The binder covers a surface of strands and loops, edged by a helix, on a DUF493 domain-containing protein from Bacteroidota. Exposed hydrophobic side chains lie there beside acidic and amide-bearing ones.

Target sequence, possibly one domain of the protein: MKQDFEGLRKKLYKISFPDLYLFKFIVKSDVKKIAQIEALFNSDNAQIRLTESSKGTFVSISVKEIMLSSDEIINIYIQSSKIEGVIAL

Starting binder, a nanobody: QVQLVESGGGLVQAGASLRLSCAASGSISFKNIIVMGWYRQAPGKQRELVAAIKVKRATTNYADSVKGRFTISRDRAKNMVYLQMNSLKPEDTAVYYCNFIYLEQGEYRNSWGQGTQVTVSS

Numbering is sequential along each chain and follows no antibody scheme. Every structure and outcome here is computed, and none is measured. Each trial makes one or more swaps in the parent, the best design so far.

## Trial 1

Q: Does K54T strengthen or weaken the complex?

A: It weakens the predicted complex greatly. The binder's Lys54, in CDR2, forms salt bridges with the target's Glu65 and Glu72, hydrogen-bonds to its Ile66 backbone and rests against its Leu68. Threonine, short and uncharged, probably cannot replace these links, and the variant has no reliably modelled placement.

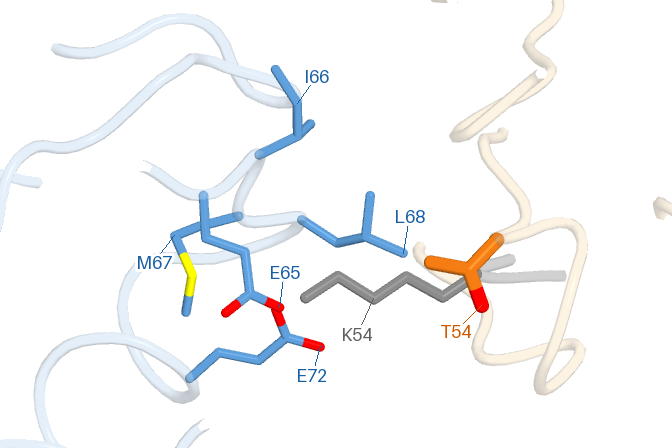
K54T near the target's Glu65, Ile66 and Glu72, with the old side chain gray, the new one orange and target residues blue. Throughout, dashed lines are the polar contacts of just the one model drawn; the text goes by what most predictions agree on, which may be fewer bonds.

## Trial 2

Q: What's the binding outcome of Y108I?

A: No meaningful shift is predicted, so the parent stays. In CDR3, isoleucine keeps tyrosine's packing against the target's Leu20 and Ile66, but gives up its Gln47 contact and its hydrogen bond to the Asn45 backbone. The binder's Ile34 also reaches target Ile66. Hydrophobic contact may be the main job of position 108.

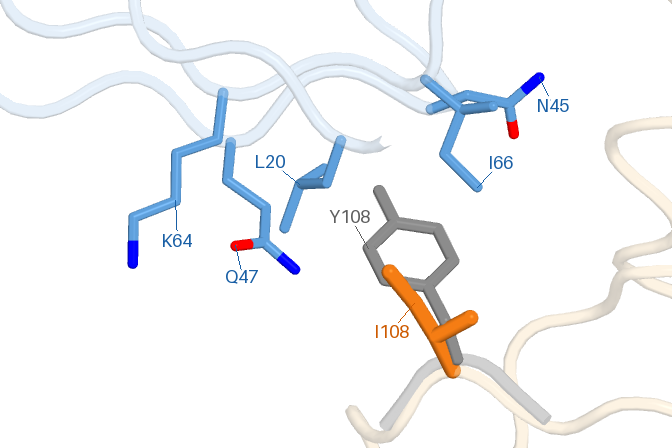
Y108I beside the target's Leu20, Gln47 and Ile66.

## Trial 3

Q: How would you characterise the effect of V35S/A52S/R57L?

A: Unfavourable: predicted binding suffers. The binder's Val35 (CDR1) and Ala52 (CDR2) both lie against target Leu68, which the serines only graze. Binder residue 57 (CDR2) loses its faint contacts, the nanobody shifts, and its Lys54 lets go of target Glu65 and Ile66. Polar serines plausibly suit this greasy patch poorly, though no swap is isolated.

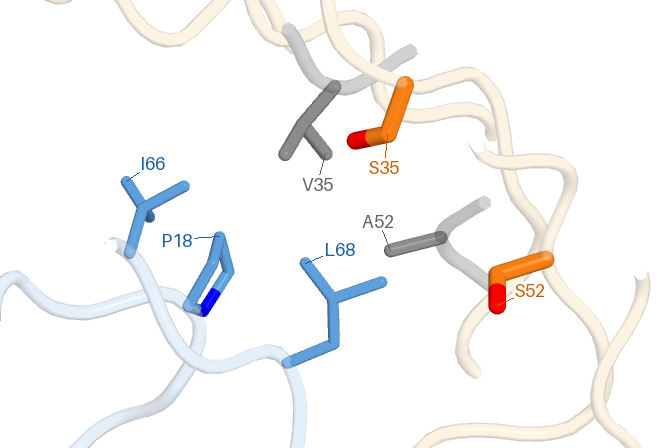
V35S/A52S beside the target's Pro18, Ile66 and Leu68.

## Trial 4

Q: Would K56H disrupt binding to the target?

A: No, it enhances predicted binding, and the variant becomes the parent. In CDR2, lysine's salt bridge to target Asp44 gives way to histidine packing against both Asp44 and Asn45. The binder's Tyr108 gains a hydrogen bond to the target's Lys64 backbone. A ring lying on this loop may be worth more than a flexible charge pair.

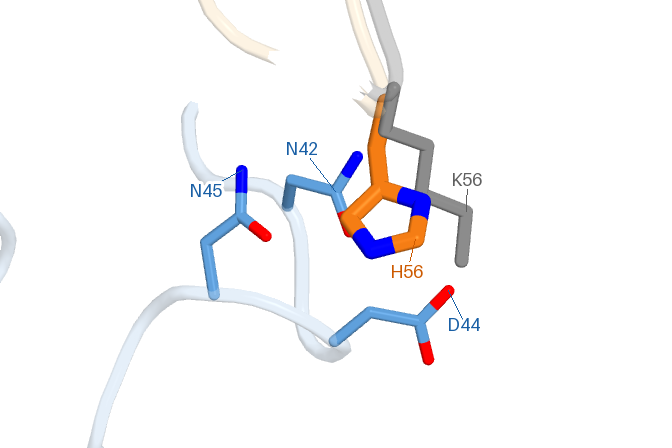
K56H beside the target's Asn42, Asp44 and Asn45.

## Trial 5

Q: Is the N61D/G106D/Y108S variant predicted to be the better binder?

A: No, it is predicted far worse, with no dependable docking arrangement. In the parent, Asn61 (CDR2) hydrogen-bonds to the target's Leu68 backbone, Gly106 (CDR3) bonds through its backbone to target Gln47, and Tyr108 covers target Leu20 and Ile66. Adding negative charge near an acidic surface and removing the ring could both hurt.

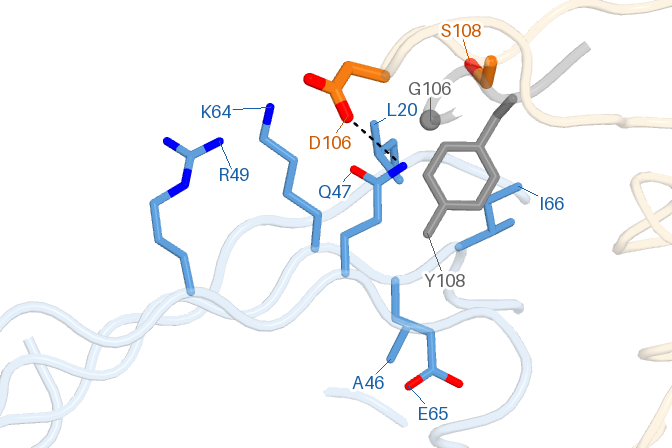
G106D/Y108S beside the target's Leu20, Gln47 and Ile66.

## Trial 6

Q: Does I53N/R57K strengthen or weaken the complex?

A: It weakens the modelled complex. The parent's Arg57 hydrogen-bonds to the target's Phe41 backbone and leans on its Asn42, whereas lysine makes only glancing contacts. Binder residue 53, also in CDR2, skims target Leu68 either way. The lost arginine contacts are the visible difference, but either swap could contribute.

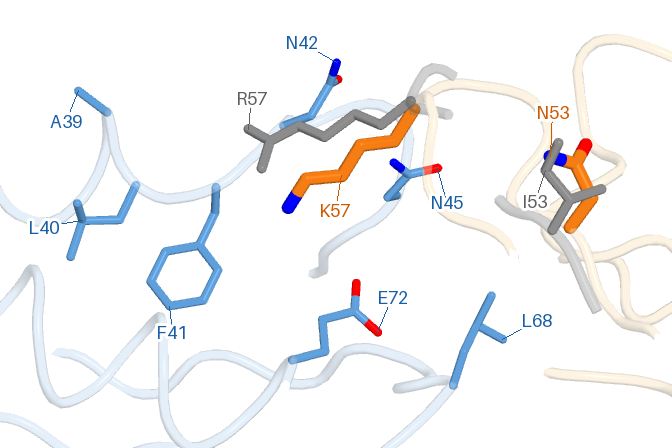
I53N/R57K beside the target's Phe41, Asn42 and Leu68.

## Trial 7

Q: What's the binding outcome of V35A?

A: A predicted reduction. The binder's Val35 sits against the target's Ile66 and Leu68, which alanine scarcely reaches. Binder Ile34 picks up contact with target Ile66, but this apparently does not make up for the missing hydrophobic bulk.

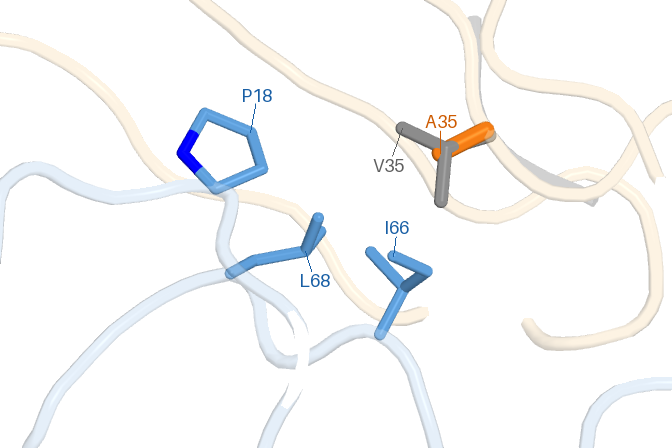
V35A beside the target's Pro18, Ile66 and Leu68.

## Trial 8

Q: How would you characterise the effect of K54E/H56E/T60I?

A: Unfavourable: binding is expected to suffer from these CDR2 swaps. The binder's Glu54 loses lysine's salt bridges and hydrogen-bonds instead to target Asn42 and Asn45. Binder Glu56 also bonds to that Asn42, but lies close to the target's like-charged Asp44. Binder residue 60 stays marginal. Charge mismatch probably outweighs the new bonds.

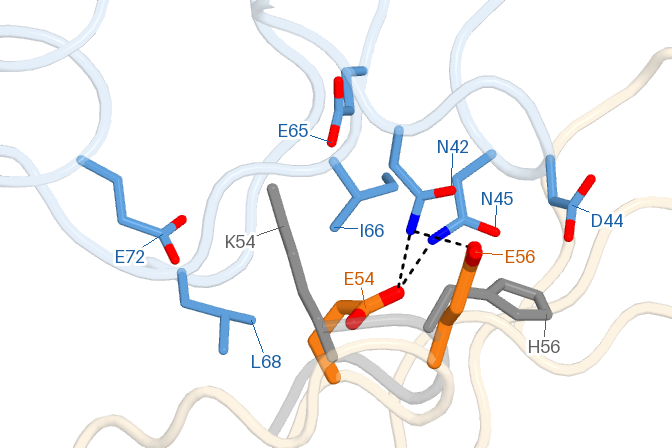
K54E/H56E beside the target's Asn42, Asp44, Glu65 and Glu72.

## Trial 9

Q: Would K54P disrupt binding to the target?

A: Yes, predicted binding is severely disrupted, and no trustworthy placement emerges. Proline has no charge to pair with the target's Glu65 and Glu72, and may also distort CDR2. As with threonine, losing lysine's charged reach is the likely cause.

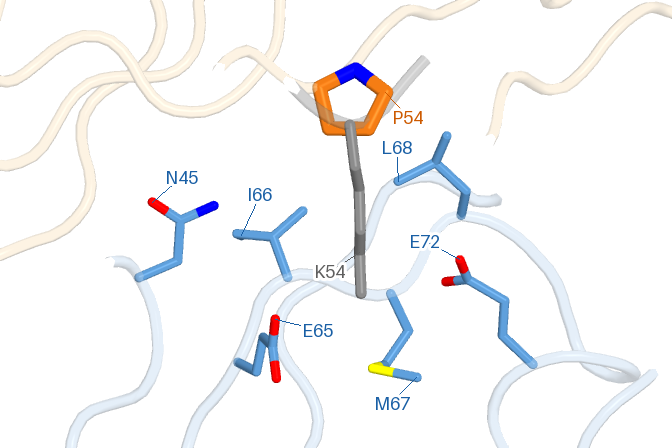
K54P beside the target's Glu65, Ile66 and Glu72.

## Trial 10

Q: Is the N32Y/L103V variant predicted to be the better binder?

A: No, it is predicted worse. The parent's Asn32 (CDR1) hydrogen-bonds to the target's Asp44 backbone, and its Leu103 (CDR3) meets target Gln47. Neither replacement holds a lasting contact, and binder Tyr108 loses its bond to target Lys64. The cost cannot be assigned to one swap.

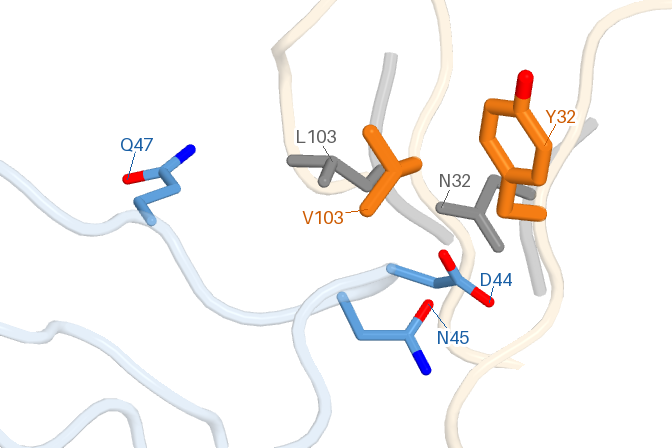
N32Y/L103V beside the target's Asp44, Asn45 and Gln47.

## Trial 11

Q: Does V35I strengthen or weaken the complex?

A: It weakens the predicted complex. Isoleucine meets the target's Ile66 and Leu68 just as valine does, so the local contacts do not explain the drop, although binder Tyr108 loses its bond to target Lys64. Together with V35A, this suggests a space sized for valine.

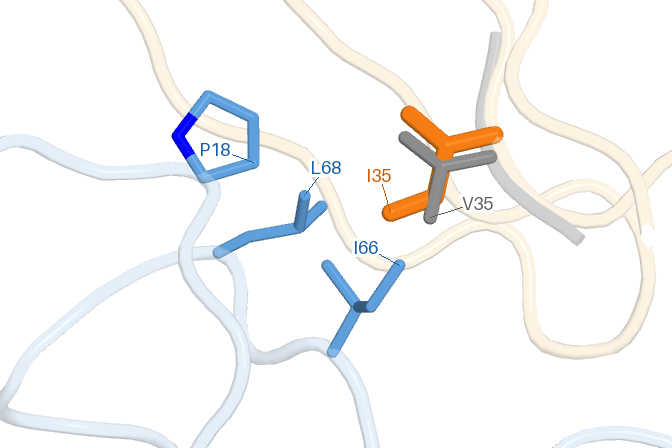
V35I beside the target's Pro18, Ile66 and Leu68.

## Trial 12

Q: What's the binding outcome of I34L/R57S?

A: A predicted improvement, and both swaps pass into the parent. The binder's Ser57 hydrogen-bonds to target Asn45, replacing arginine's contacts with target Phe41 and Asn42. In CDR1, binder Leu34 only brushes that Asn45, where isoleucine packs against it. Elsewhere, more hydrogen bonds are lost than gained, so the contacts explain the gain only partly.

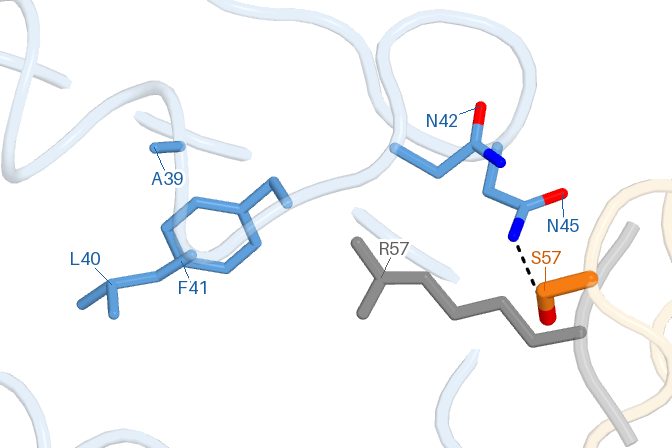
R57S beside the target's Phe41, Asn42 and Asn45.

## Trial 13

Q: How would you characterise the effect of A58P/L103Y/E104L?

A: Favourable: predicted binding improves, and all three swaps carry forward. The binder's Tyr103 takes over leucine's contact with target Gln47, which binder Tyr108 now leaves. The new Pro58 (CDR2) and Leu104 (CDR3) stay clear of the target, like their predecessors. The backbone of binder His56 gains a hydrogen bond to target Asn42, and binder Thr59 settles against target Leu68. A stiffer CDR2 or less negative charge might help, but neither is tested alone.

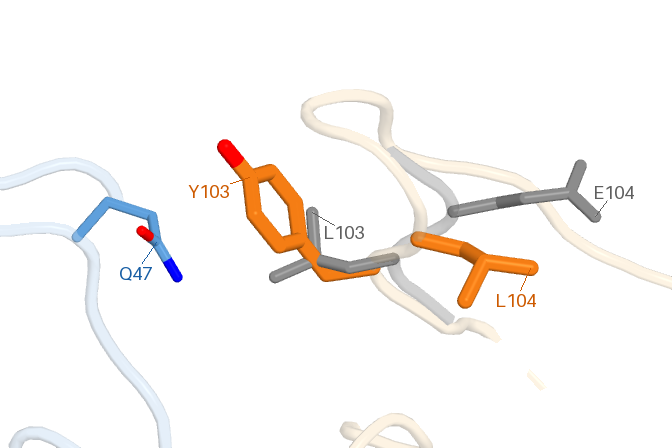
L103Y/E104L with the target's Gln47.

## Trial 14

Q: Would L34V/H56S/Y108H disrupt binding to the target?

A: Yes, computed binding declines. The binder's His108 keeps target Ile66 but loses Leu20, while the other swapped positions retain their contacts. Binder Ser57 loses its bond to target Asn45. New links, including a salt bridge from binder Arg76 to target Asp44, seem not to compensate. Reduced hydrophobic cover is one possible cause.

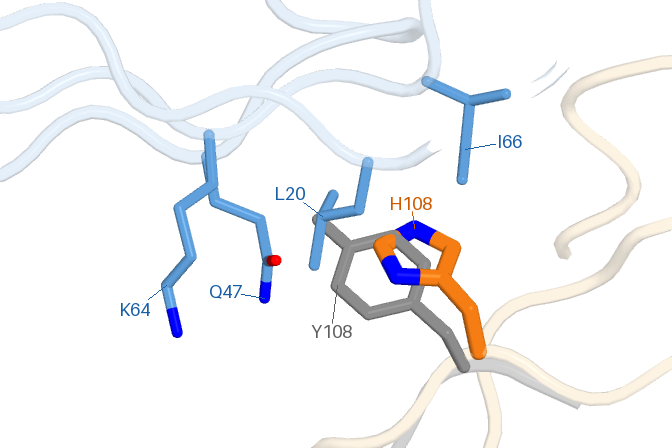
Y108H beside the target's Leu20 and Ile66.

## Trial 15

Q: Is the S57P/Y103G variant predicted to be the better binder?

A: No, it is predicted much worse. Proline cannot make serine's hydrogen bond to target Asn45, and glycine has no side chain to lay against target Gln47. The binder's Val35 and His56 also slip off target Ile66 and Asp44, respectively. Despite some new packing, altered flexibility in both loops may spoil the fit.

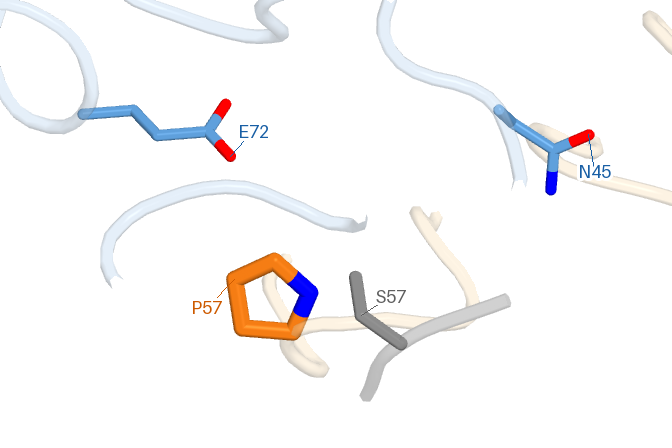
S57P beside the target's Asn45 and Glu72.

## Trial 16

Q: Does F30Y/T59I strengthen or weaken the complex?

A: It is predicted to do neither, and the parent stays. Binder residue 30 (CDR1) has no stable target contact in either form. In CDR2, Ile59 keeps threonine's contact with target Leu68 and adds one with target Glu72, but hydrocarbon against a charged residue probably earns little.

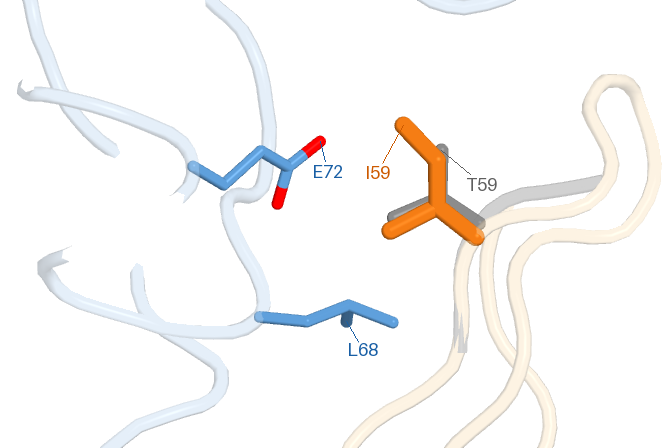
T59I beside the target's Leu68 and Glu72.

## Trial 17

Q: What's the binding outcome of I53T?

A: No meaningful shift is expected, and the swap is not kept. Both side chains at this CDR2 position merely graze the target's Leu68, so there seems to be little to gain or lose.

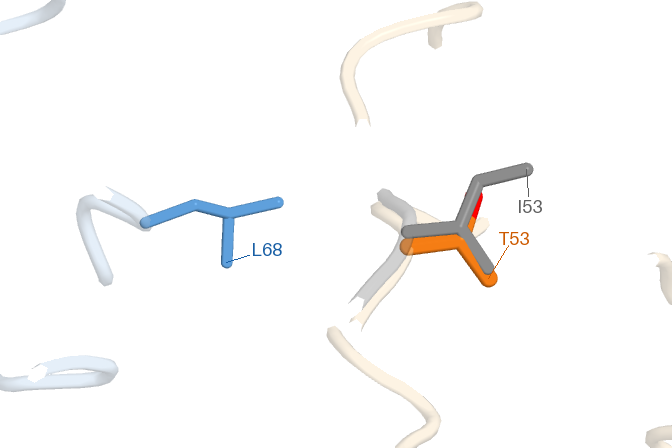
I53T with the target's Leu68.

## What the target wants

The best design is the parent from trial 13, carrying I34L/K56H/R57S/A58P/L103Y/E104L. It is predicted to bind far better than the starting nanobody, with a confidently modelled interface.

Final sequence: QVQLVESGGGLVQAGASLRLSCAASGSISFKNILVMGWYRQAPGKQRELVAAIKVHSPTTNYADSVKGRFTISRDRAKNMVYLQMNSLKPEDTAVYYCNFIYYLQGEYRNSWGQGTQVTVSS

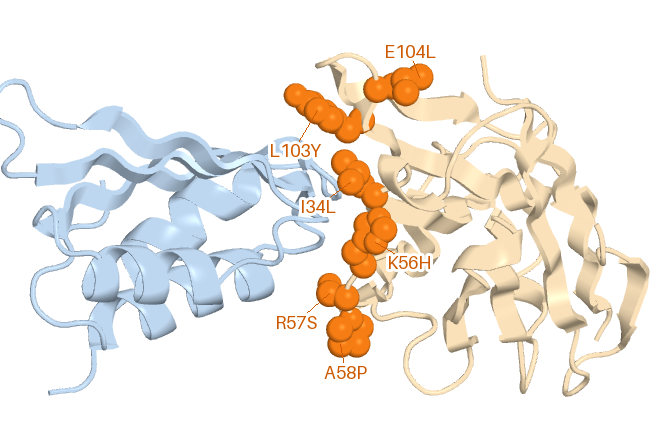
The whole final complex, with the target pale blue, the binder pale orange and side chains that differ from the start as orange spheres.

The predictions favour a close hydrophobic fit over the target's Pro18, Leu20, Ile66 and Leu68, supplied by the binder's Val35, Leu49, Ala52, Ile101 and Tyr108, with its Thr59 and Asn61 alongside. Valine outperforms both a smaller and a larger side chain at binder position 35. Position 108 accepts tyrosine or isoleucine, both of which reach target Leu20 and Ile66. Lysine is favoured at binder position 54, where it bridges the target's Glu65 and Glu72.

Along the target's polar stretch from Asn42 to Gln47, the predictions favour histidine over lysine at binder position 56. A hydrogen-bonding serine at 57 and a bulky residue at 103 also feature in the best design, though the evidence for them comes only from combined swaps.

The predictions argue against replacing the binder's Lys54 or resizing its Val35. Less certainly, because the swaps come in groups, they also disfavour acidic residues facing this target, small polar residues over its hydrophobic patch, and proline at binder position 57 together with glycine at 103.